Antibody substitutions against a Sphingomonadales DUF6916 protein

An exposed phenylalanine on a strand of the target, a DUF6916 family protein from Sphingomonadales, lay among the light-chain loops of the starting antibody Fv. The heavy chain covered a neighbouring stretch of strands. All structures and effects on binding described here were predicted in silico rather than measured.

Target sequence: MSNTECIGWSDFAGREGRAYTLQAGGDLHEVTLEHAKHLGGAIRAGGSFRLAFRGPCEPVLPQAVYRLQGEDFDGEIFLVPISRDDTGTLYEAIFN

Starting Fv: VH: EVKLVESGGGLVQPGGSLRLACATSGFTFSDYQMSWVRQPPGKALEWLGFIRSKGFGETTEYSASVKGRFTISRDNSQSSLYLQMNTLRAEDSATYYCARAPPDPDDRREYWGQGTLVTVSA VL: DIVMTQSPSSLAVSAGEKVTMNCKSSQSLTPAKGQGAPLAWYQQKPGQSPKLLIYWASIRISGVPDRFTGSGSGTDFALTISSVQAEDLAVYYCKQSVRGYTFGGGTKLEIK

The two are predicted to dock like this:
Amino acid sequence: MSNTECIGWSDFAGREGRAYTLQAGGDLHEVTLEHAKHLGGAIRAGGSFRLAFRGPCEPVLPQAVYRLQGEDFDGEIFLVPISRDDTGTLYEAIFN
Amino acid sequence: EVKLVESGGGLVQPGGSLRLACATSGFTFSDYQMSWVRQPPGKALEWLGFIRSKGFGETTEYSASVKGRFTISRDNSQSSLYLQMNTLRAEDSATYYCARAPPDPDDRREYWGQGTLVTVSA
Amino acid sequence: DIVMTQSPSSLAVSAGEKVTMNCKSSQSLTPAKGQGAPLAWYQQKPGQSPKLLIYWASIRISGVPDRFTGSGSGTDFALTISSVQAEDLAVYYCKQSVRGYTFGGGTKLEIK
């Protein structure tokens, strides 16, 4: 359901701390929604938003489209690795 | 204050080599992906390549125009970025910039140096 | 390689006028449904280094005036300046970062 054209801010607002699964082919990787930030504006219904997901330090997933699955979400997401430290790798997605 | 200063530009003959440096300060250099970009006088910007941060293994990517001739490296202990240019051609004449990409999702500012001029002339 | 084509190559307008400049990619930059493209707009004033204005096609960098608006998806993108000011005299470049980085050829904006 959430993998339709209706993906919006309400799918992620207030969901910091939730675990999600990223899938590329047969491989599964767990990530946690660390930040969800409403950017606002009129470009899309409900405003633009930015997500940050934290995954393990290894492996570093390349910039690509993945299938993101969680309790209330199942859809494709383009993720960009933006930082990495001893707590993990942080990935960004922007919906605008 | 974040600063990037390019150096090492000058006049060089075709077929020659030149090494550019980008000295940085005001940030933790090892945390950042760094790029080289050039601009021939009066012409468009051209991205040359980047080198990833320490956390991403300092791997490099290059544009097709320079792959095999140019090498990007970094010395994190000296907070410095380098561009080794070999087999130089007249079309490599340009101002060369270094640039820092943001790691912070909340602050997307890019920082650029003022550039160093390279002239390849017989 | 992804080729970025900007149009027009130059234009001149009076202060206060609205301008739109275009950037077209040789292949789609919209990687997933509902997301923006990793497409940036840069401003380079005479004698200066480039300055990032907009990233992800439409998101302004902090401090960039709201008269600058980025739009578009897929292969077609635009930068609009709603009321041009004298200080907007510059060359504007688009850049994709989906695969490697590629700049467009630039659009030179002059103020009459």

Numbering is sequential along each chain. Antibody residues are marked heavy or light, and unmarked residues belong to the target. Each step was made from, and compared with, the current lead, initially the starting Fv.

Step 1 combined heavy Gly55→Ile with light Gly36→Gln/Ser97→Asp. The original residues, in CDR-H2, CDR-L1 and CDR-L3, hydrogen-bonded through their backbones to Arg84, Asn96 and Gln63, respectively. The combination was expected to reduce affinity and was dropped. The variant could not be placed reliably on the target. Larger side chains may have disturbed the close backbone approach that glycine allows.

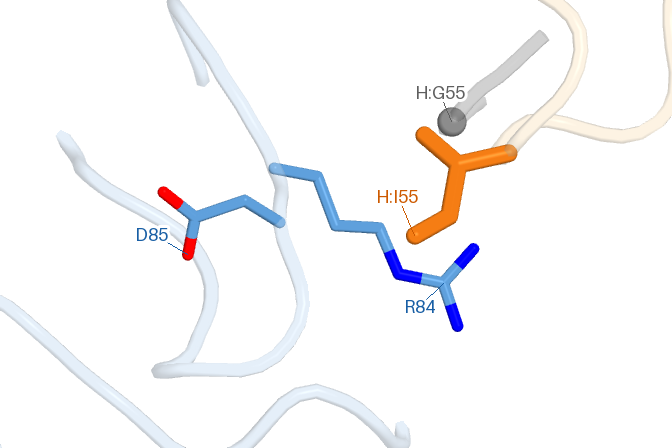
Heavy Gly55→Ile near Arg84 and Asp85, overlaid on the earlier pose, with the old residue gray, the new orange and the target blue. These views use one predicted model apiece and draw its polar contacts as dashes; some don't hold up in repeat predictions, and the text doesn't count them.

Step 2 made light Pro31→Lys in CDR-L1, where the proline rested against Phe78. This substitution was expected to enhance affinity, and the variant became the current lead. Lysine touched the same ring, so the contacts did not explain the gain. Releasing proline's backbone constraint may have helped the loop settle.

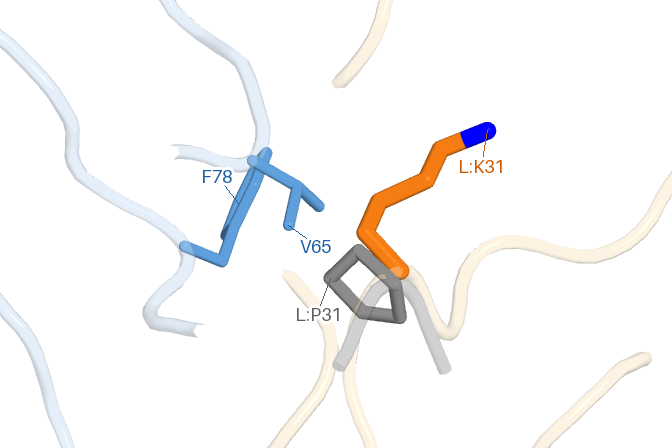
Light Pro31→Lys beside Val65 and Phe78.

Step 3 introduced heavy Phe56→Tyr/Pro105→Gly and light Ser58→Asn. Heavy Phe56 lay against Val60, Thr89 and the strand from Pro81 to Arg84. Heavy Pro105, in CDR-H3, touched Arg50, Ile82 and Leu90, with a backbone hydrogen bond to Arg50, while light Ser58, in CDR-L2, bonded to Asn96. Reduced affinity was expected, and the lead stood. No dependable pose emerged. A hydroxyl in a largely nonpolar patch or a looser CDR-H3 could have been responsible.

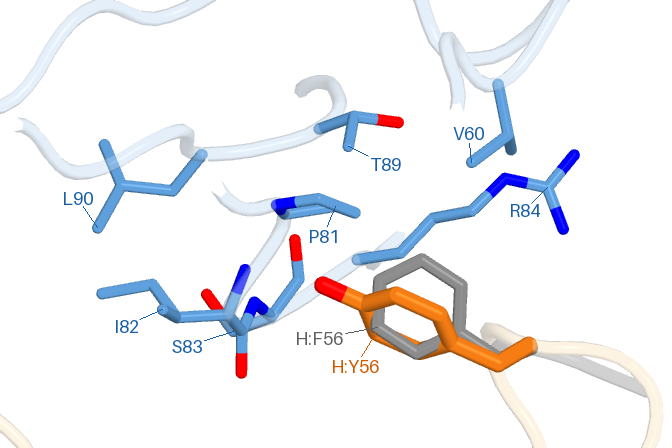
Heavy Phe56→Tyr overlaid on the earlier pose, near Val60, Pro81 and Arg84.

Step 4 tested light Gly36→Pro, replacing the glycine whose backbone bonded to Asn96. It was expected to reduce affinity and was not kept. Proline packed against Ile94, Phe95 and Asn96, and light Gln35 reached Ile77, but the backbone bond disappeared, as did a hydrogen bond from light Tyr55 to Arg50. In this setting, the added packing apparently did not repay the polar losses.

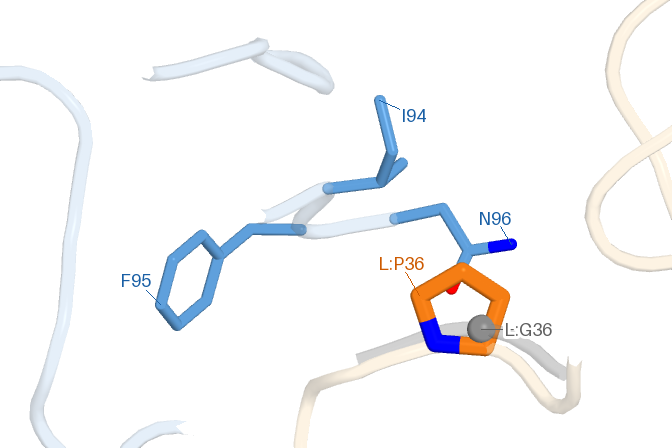
Light Gly36→Pro beside Ile94, Phe95 and Asn96.

Step 5 made heavy Gly55→Ser/Phe56→Tyr/Asp106→Ile. The glycine had bonded to Arg84, the phenylalanine had covered the patch around Pro81, and the aspartate had formed a salt bridge with Arg50. The set was expected to reduce affinity greatly and was discarded. Its pose was uncertain. Isoleucine cannot form a salt bridge, which may have compounded a disturbance of CDR-H2.

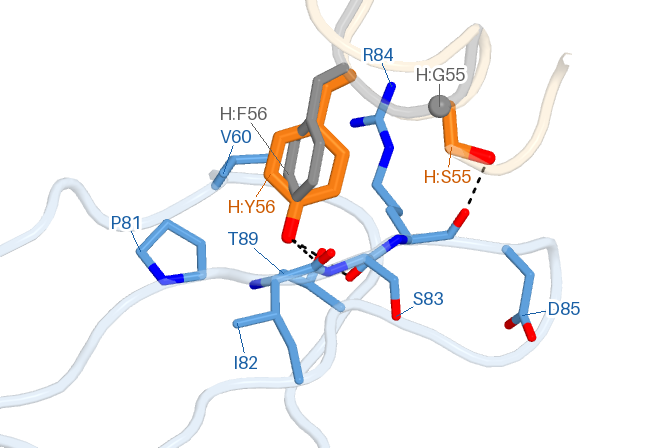
Heavy Gly55→Ser/Phe56→Tyr near Val60, Pro81, Arg84 and Asp85.

Step 6 joined heavy Arg108→Pro to light Lys31→Gln/Ala32→Val. The arginine paired with Glu92 but sat near the like charge of Arg50, the lysine touched Phe78, and the alanine only grazed Val65 and Phe78. Affinity was expected to stay about the same, so the lead remained. Glutamine kept the Phe78 contact, valine packed against Val65, Glu76, Ile77 and Phe78, and light Gly36 gained a backbone bond to Ile94. Proline made no lasting contact. Better packing may have offset the lost salt bridge.

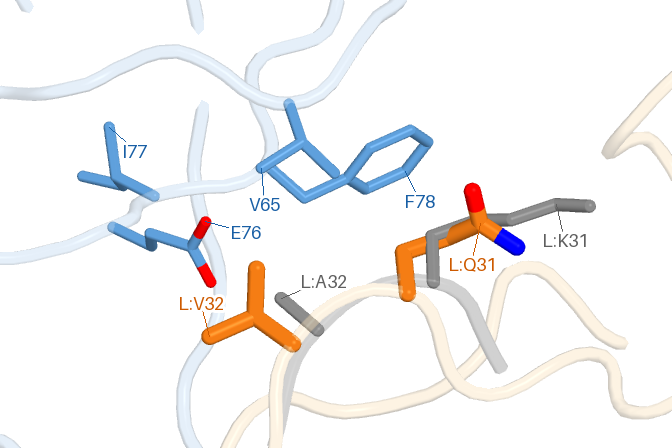
Light Lys31→Gln/Ala32→Val with Val65, Glu76, Ile77 and Phe78.

Step 7 brought together heavy Phe56→Pro and light Tyr55→Asn/Ile59→Thr. The phenylalanine occupied the Pro81 patch, the framework tyrosine bonded to Arg50 and touched Ile94, and the isoleucine met Leu39. A large reduction in affinity was expected, and the variant was set aside. Its contacts could not be assigned with confidence, but shrinking all these side chains probably removed much nonpolar packing.

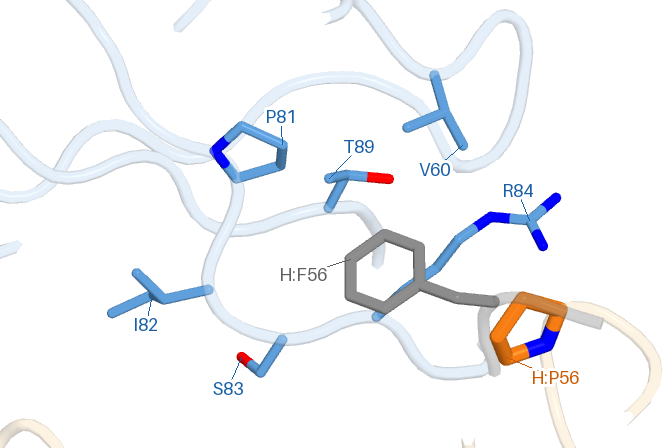
Heavy Phe56→Pro overlaid on the earlier pose, near Val60, Pro81 and Thr89.

Step 8 made light Ala32→Val/Gly36→Pro/Ser58→Phe. The alanine had skimmed Val65 and Phe78, while the glycine and serine had hydrogen-bonded to Asn96. Together the substitutions were expected to enhance affinity greatly, and all entered the current lead. Valine packed against Val65 and Glu76 through Phe78, proline against Ile94 and Asn96, and phenylalanine against Ile43, Ser48, Ile94 and Asn96. Light Trp56 exchanged its backbone bond to Asn96 for a hydrogen bond to Glu92. Broader nonpolar burial probably outweighed the lost bonds. No single substitution could be credited, and the proline, unfavourable alone in step 4, may have either depended on its partners or been carried by them.

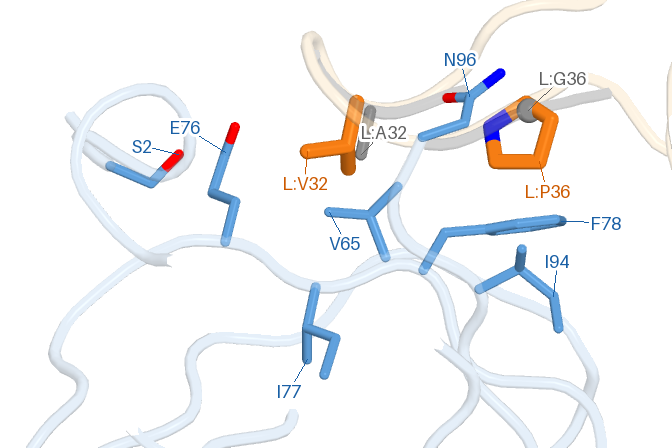
Light Ala32→Val/Gly36→Pro near Val65, Phe78, Ile94 and Asn96.

Step 9 combined heavy Ala101→Gly with light Pro38→Leu/Arg99→Asn. Of the original residues, only light Pro38 touched the target steadily, at Phe78. Enhanced affinity was expected, and this variant became the current lead. Leucine kept Phe78 and also reached Gln63 and Val80, while the other two positions still lacked steady contacts. Its longer reach was a plausible cause, although indirect effects of the other substitutions could not be excluded.

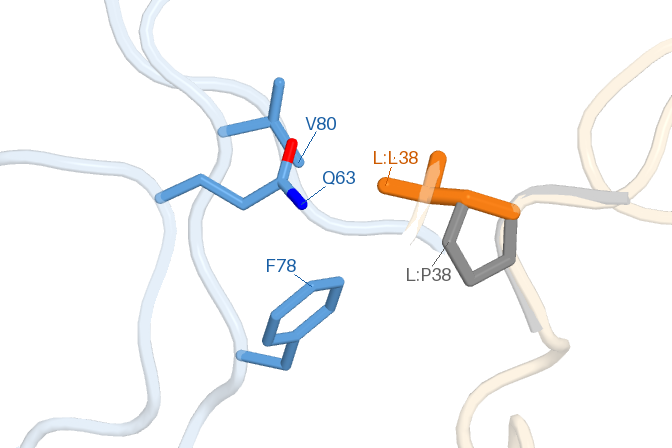
Light Pro38→Leu with Gln63, Phe78 and Val80.

Step 10 made light Lys31→Leu/Val32→Ala/Phe58→Ser. The lysine and valine both met Phe78, the valine also reached Val65, and the phenylalanine spanned the surface from Ile43 to Asn96. These substitutions were expected to reduce affinity sharply and were not adopted. No reliable pose was found. Restoring the two small residues probably gave up packing acquired in step 8.

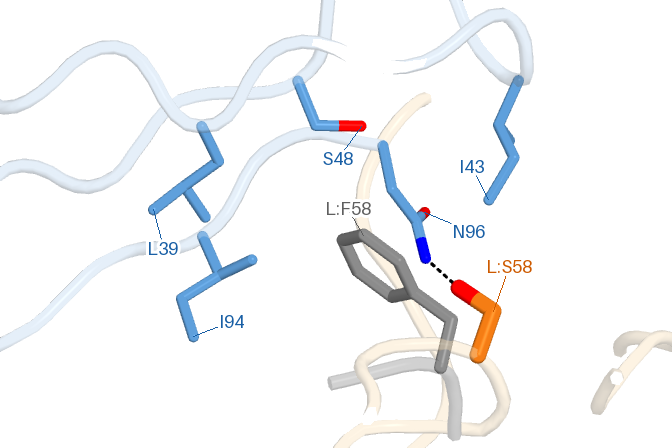
Light Phe58→Ser near Leu39, Ile43, Ser48, Ile94 and Asn96.

Step 11 tried light Val32→Ser/Pro36→Ala/Phe58→Ser, at residues that packed around Val65, Phe95 and Ile43, respectively. The lead was retained, since the set was expected to reduce affinity greatly. Light Ser32 only brushed Thr4, Glu76 and Phe78, light Ala36 touched Ile94 and bonded to its backbone, and light Ser58 bonded to Asn96. Nearby hydrogen bonds were rearranged, and light Lys33 gained a salt bridge to Glu5. These polar contacts seemed a poor replacement for the lost packing.

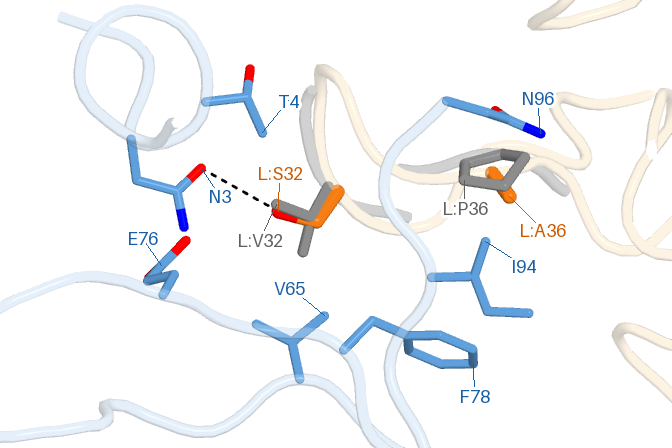
Light Val32→Ser/Pro36→Ala near Thr4, Val65, Phe78 and Ile94.

Step 12 introduced light Lys31→Gln/Phe58→Ser/Ser97→Tyr. The lysine lay on Phe78, the phenylalanine covered the Ile43 and Ile94 surface, and the serine's backbone bonded to Gln63. Much lower affinity was expected, leaving the lead unchanged. Glutamine and tyrosine preserved their predecessors' contacts, but light Ser58 scarcely reached Asn96. Light Leu38 also lost Gln63 and Val80, and heavy Phe56 lost Thr89. Removal of the ring, shared with steps 10 and 11, was the likeliest cause, though it was not tested alone.

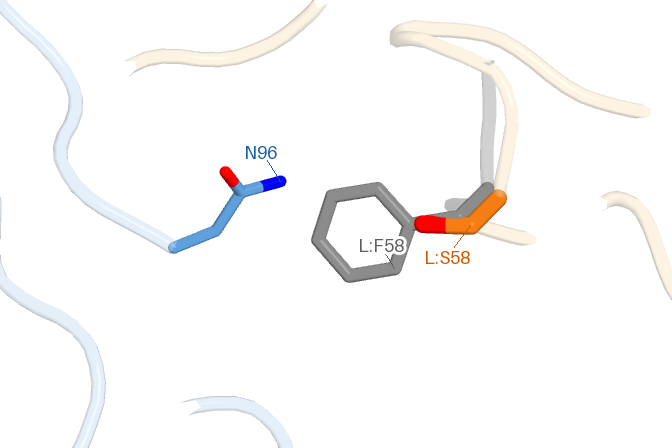
Light Phe58→Ser beside Asn96, with the earlier antibody overlaid on the new pose.

Step 13 made heavy Phe56→Thr/Arg108→Asp and light Val98→Tyr. The old residues supplied, in order, packing around Pro81, the Glu92 salt bridge and a backbone bond to Gln63. The combination was expected to reduce affinity by a wide margin and was dropped. The pose shifted: threonine touched Pro62, and neither aspartate nor tyrosine held a steady contact. Heavy Gly55 and light Gly34 lost their bonds to Arg84 and Arg44, although heavy Asp31 gained a salt bridge with Arg84. Losing an aromatic anchor while reversing a charge near Glu92 may have displaced the antibody.

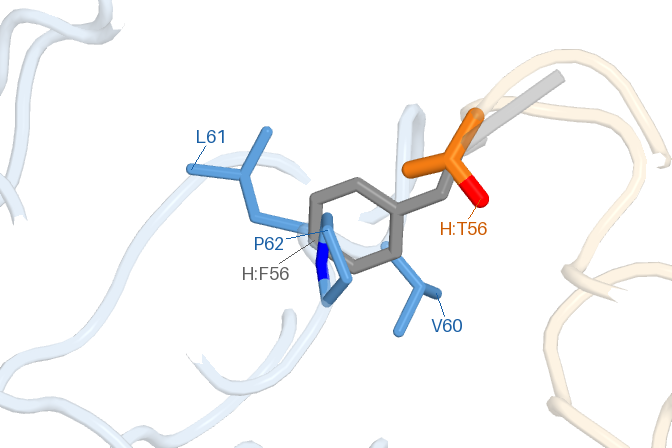
Heavy Phe56→Thr near Val60, Leu61 and Pro62, with the earlier antibody overlaid on the new pose.

Step 14 tested light Gly34→Asn, where the glycine's backbone bonded to Arg44 and Asn96. This substitution was expected to reduce affinity and was not carried forward. Asparagine kept the Asn96 bond and added one to the backbone of Glu5, but lost Arg44. Glycine probably allowed a loop shape suited to that arginine.

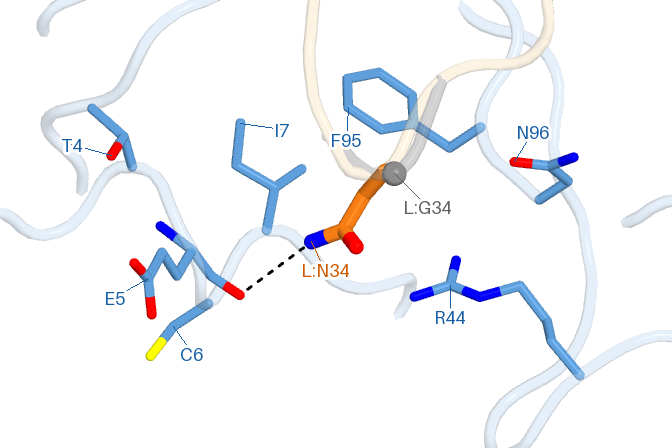
Light Gly34→Asn near Glu5, Arg44 and Asn96.

Step 15 made light Lys31→Tyr/Gly34→Asp/Pro36→Ala. The lysine touched Phe78, the glycine bonded to Arg44 and Asn96, and the proline lay along Ile94 through Asn96. Affinity was expected to fall, and the lead stood. Tyrosine kept Phe78, and alanine touched and bonded to Ile94. Aspartate held Asn96 but not Arg44, despite its complementary charge, again suggesting a need for glycine. Light Gln35 also lost its bond to Ile94, and light Leu38 and light Ser97 lost Gln63, so the cause may have been shared.

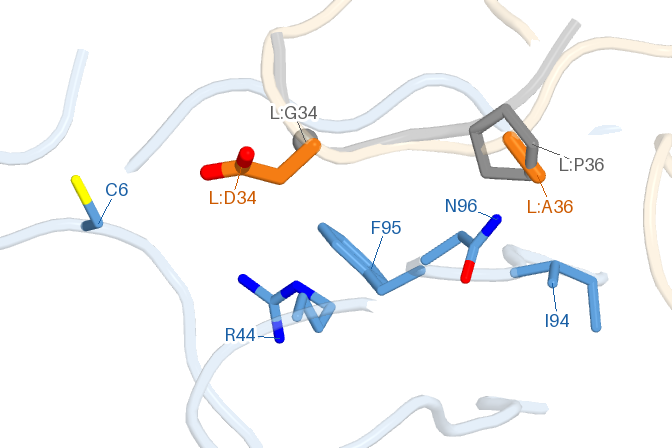
Light Gly34→Asp/Pro36→Ala near Arg44, Ile94, Phe95 and Asn96.

The best design overall came from step 9 and carried heavy Ala101→Gly and light Pro31→Lys/Ala32→Val/Gly36→Pro/Pro38→Leu/Ser58→Phe/Arg99→Asn. Its interface was modelled with confidence, and its substitutions were expected to enhance affinity greatly over the start.

Final Fv: VH: EVKLVESGGGLVQPGGSLRLACATSGFTFSDYQMSWVRQPPGKALEWLGFIRSKGFGETTEYSASVKGRFTISRDNSQSSLYLQMNTLRAEDSATYYCARGPPDPDDRREYWGQGTLVTVSA VL: DIVMTQSPSSLAVSAGEKVTMNCKSSQSLTKVKGQPALLAWYQQKPGQSPKLLIYWAFIRISGVPDRFTGSGSGTDFALTISSVQAEDLAVYYCKQSVNGYTFGGGTKLEIK

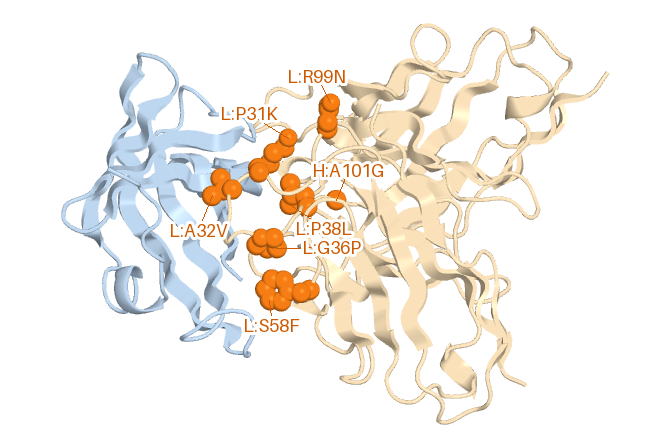
The final complex, with the target pale blue, the antibody pale orange and side chains that differ from the start as orange spheres.

The predictions favoured broad nonpolar coverage around Phe78 and Ile94: valine at light 32, leucine at light 38 and phenylalanine at light 58, alongside light Trp56 and light Ile59. Those three gains came in combinations, and only lysine at light 31 helped in isolation. Proline at light 36 was favoured only in company with added packing. The preferred designs also kept heavy Phe56 on the Pro81 patch, heavy Pro105 against Ile82 and Leu90, a positive charge at heavy 108 facing Glu92, and backbone-bonding glycines at light 34 and heavy 55. The predictions argued against adding a side chain at light 34, against combinations that replaced heavy Phe56, and against trading the packing at light 32 and light 58 for small or polar residues.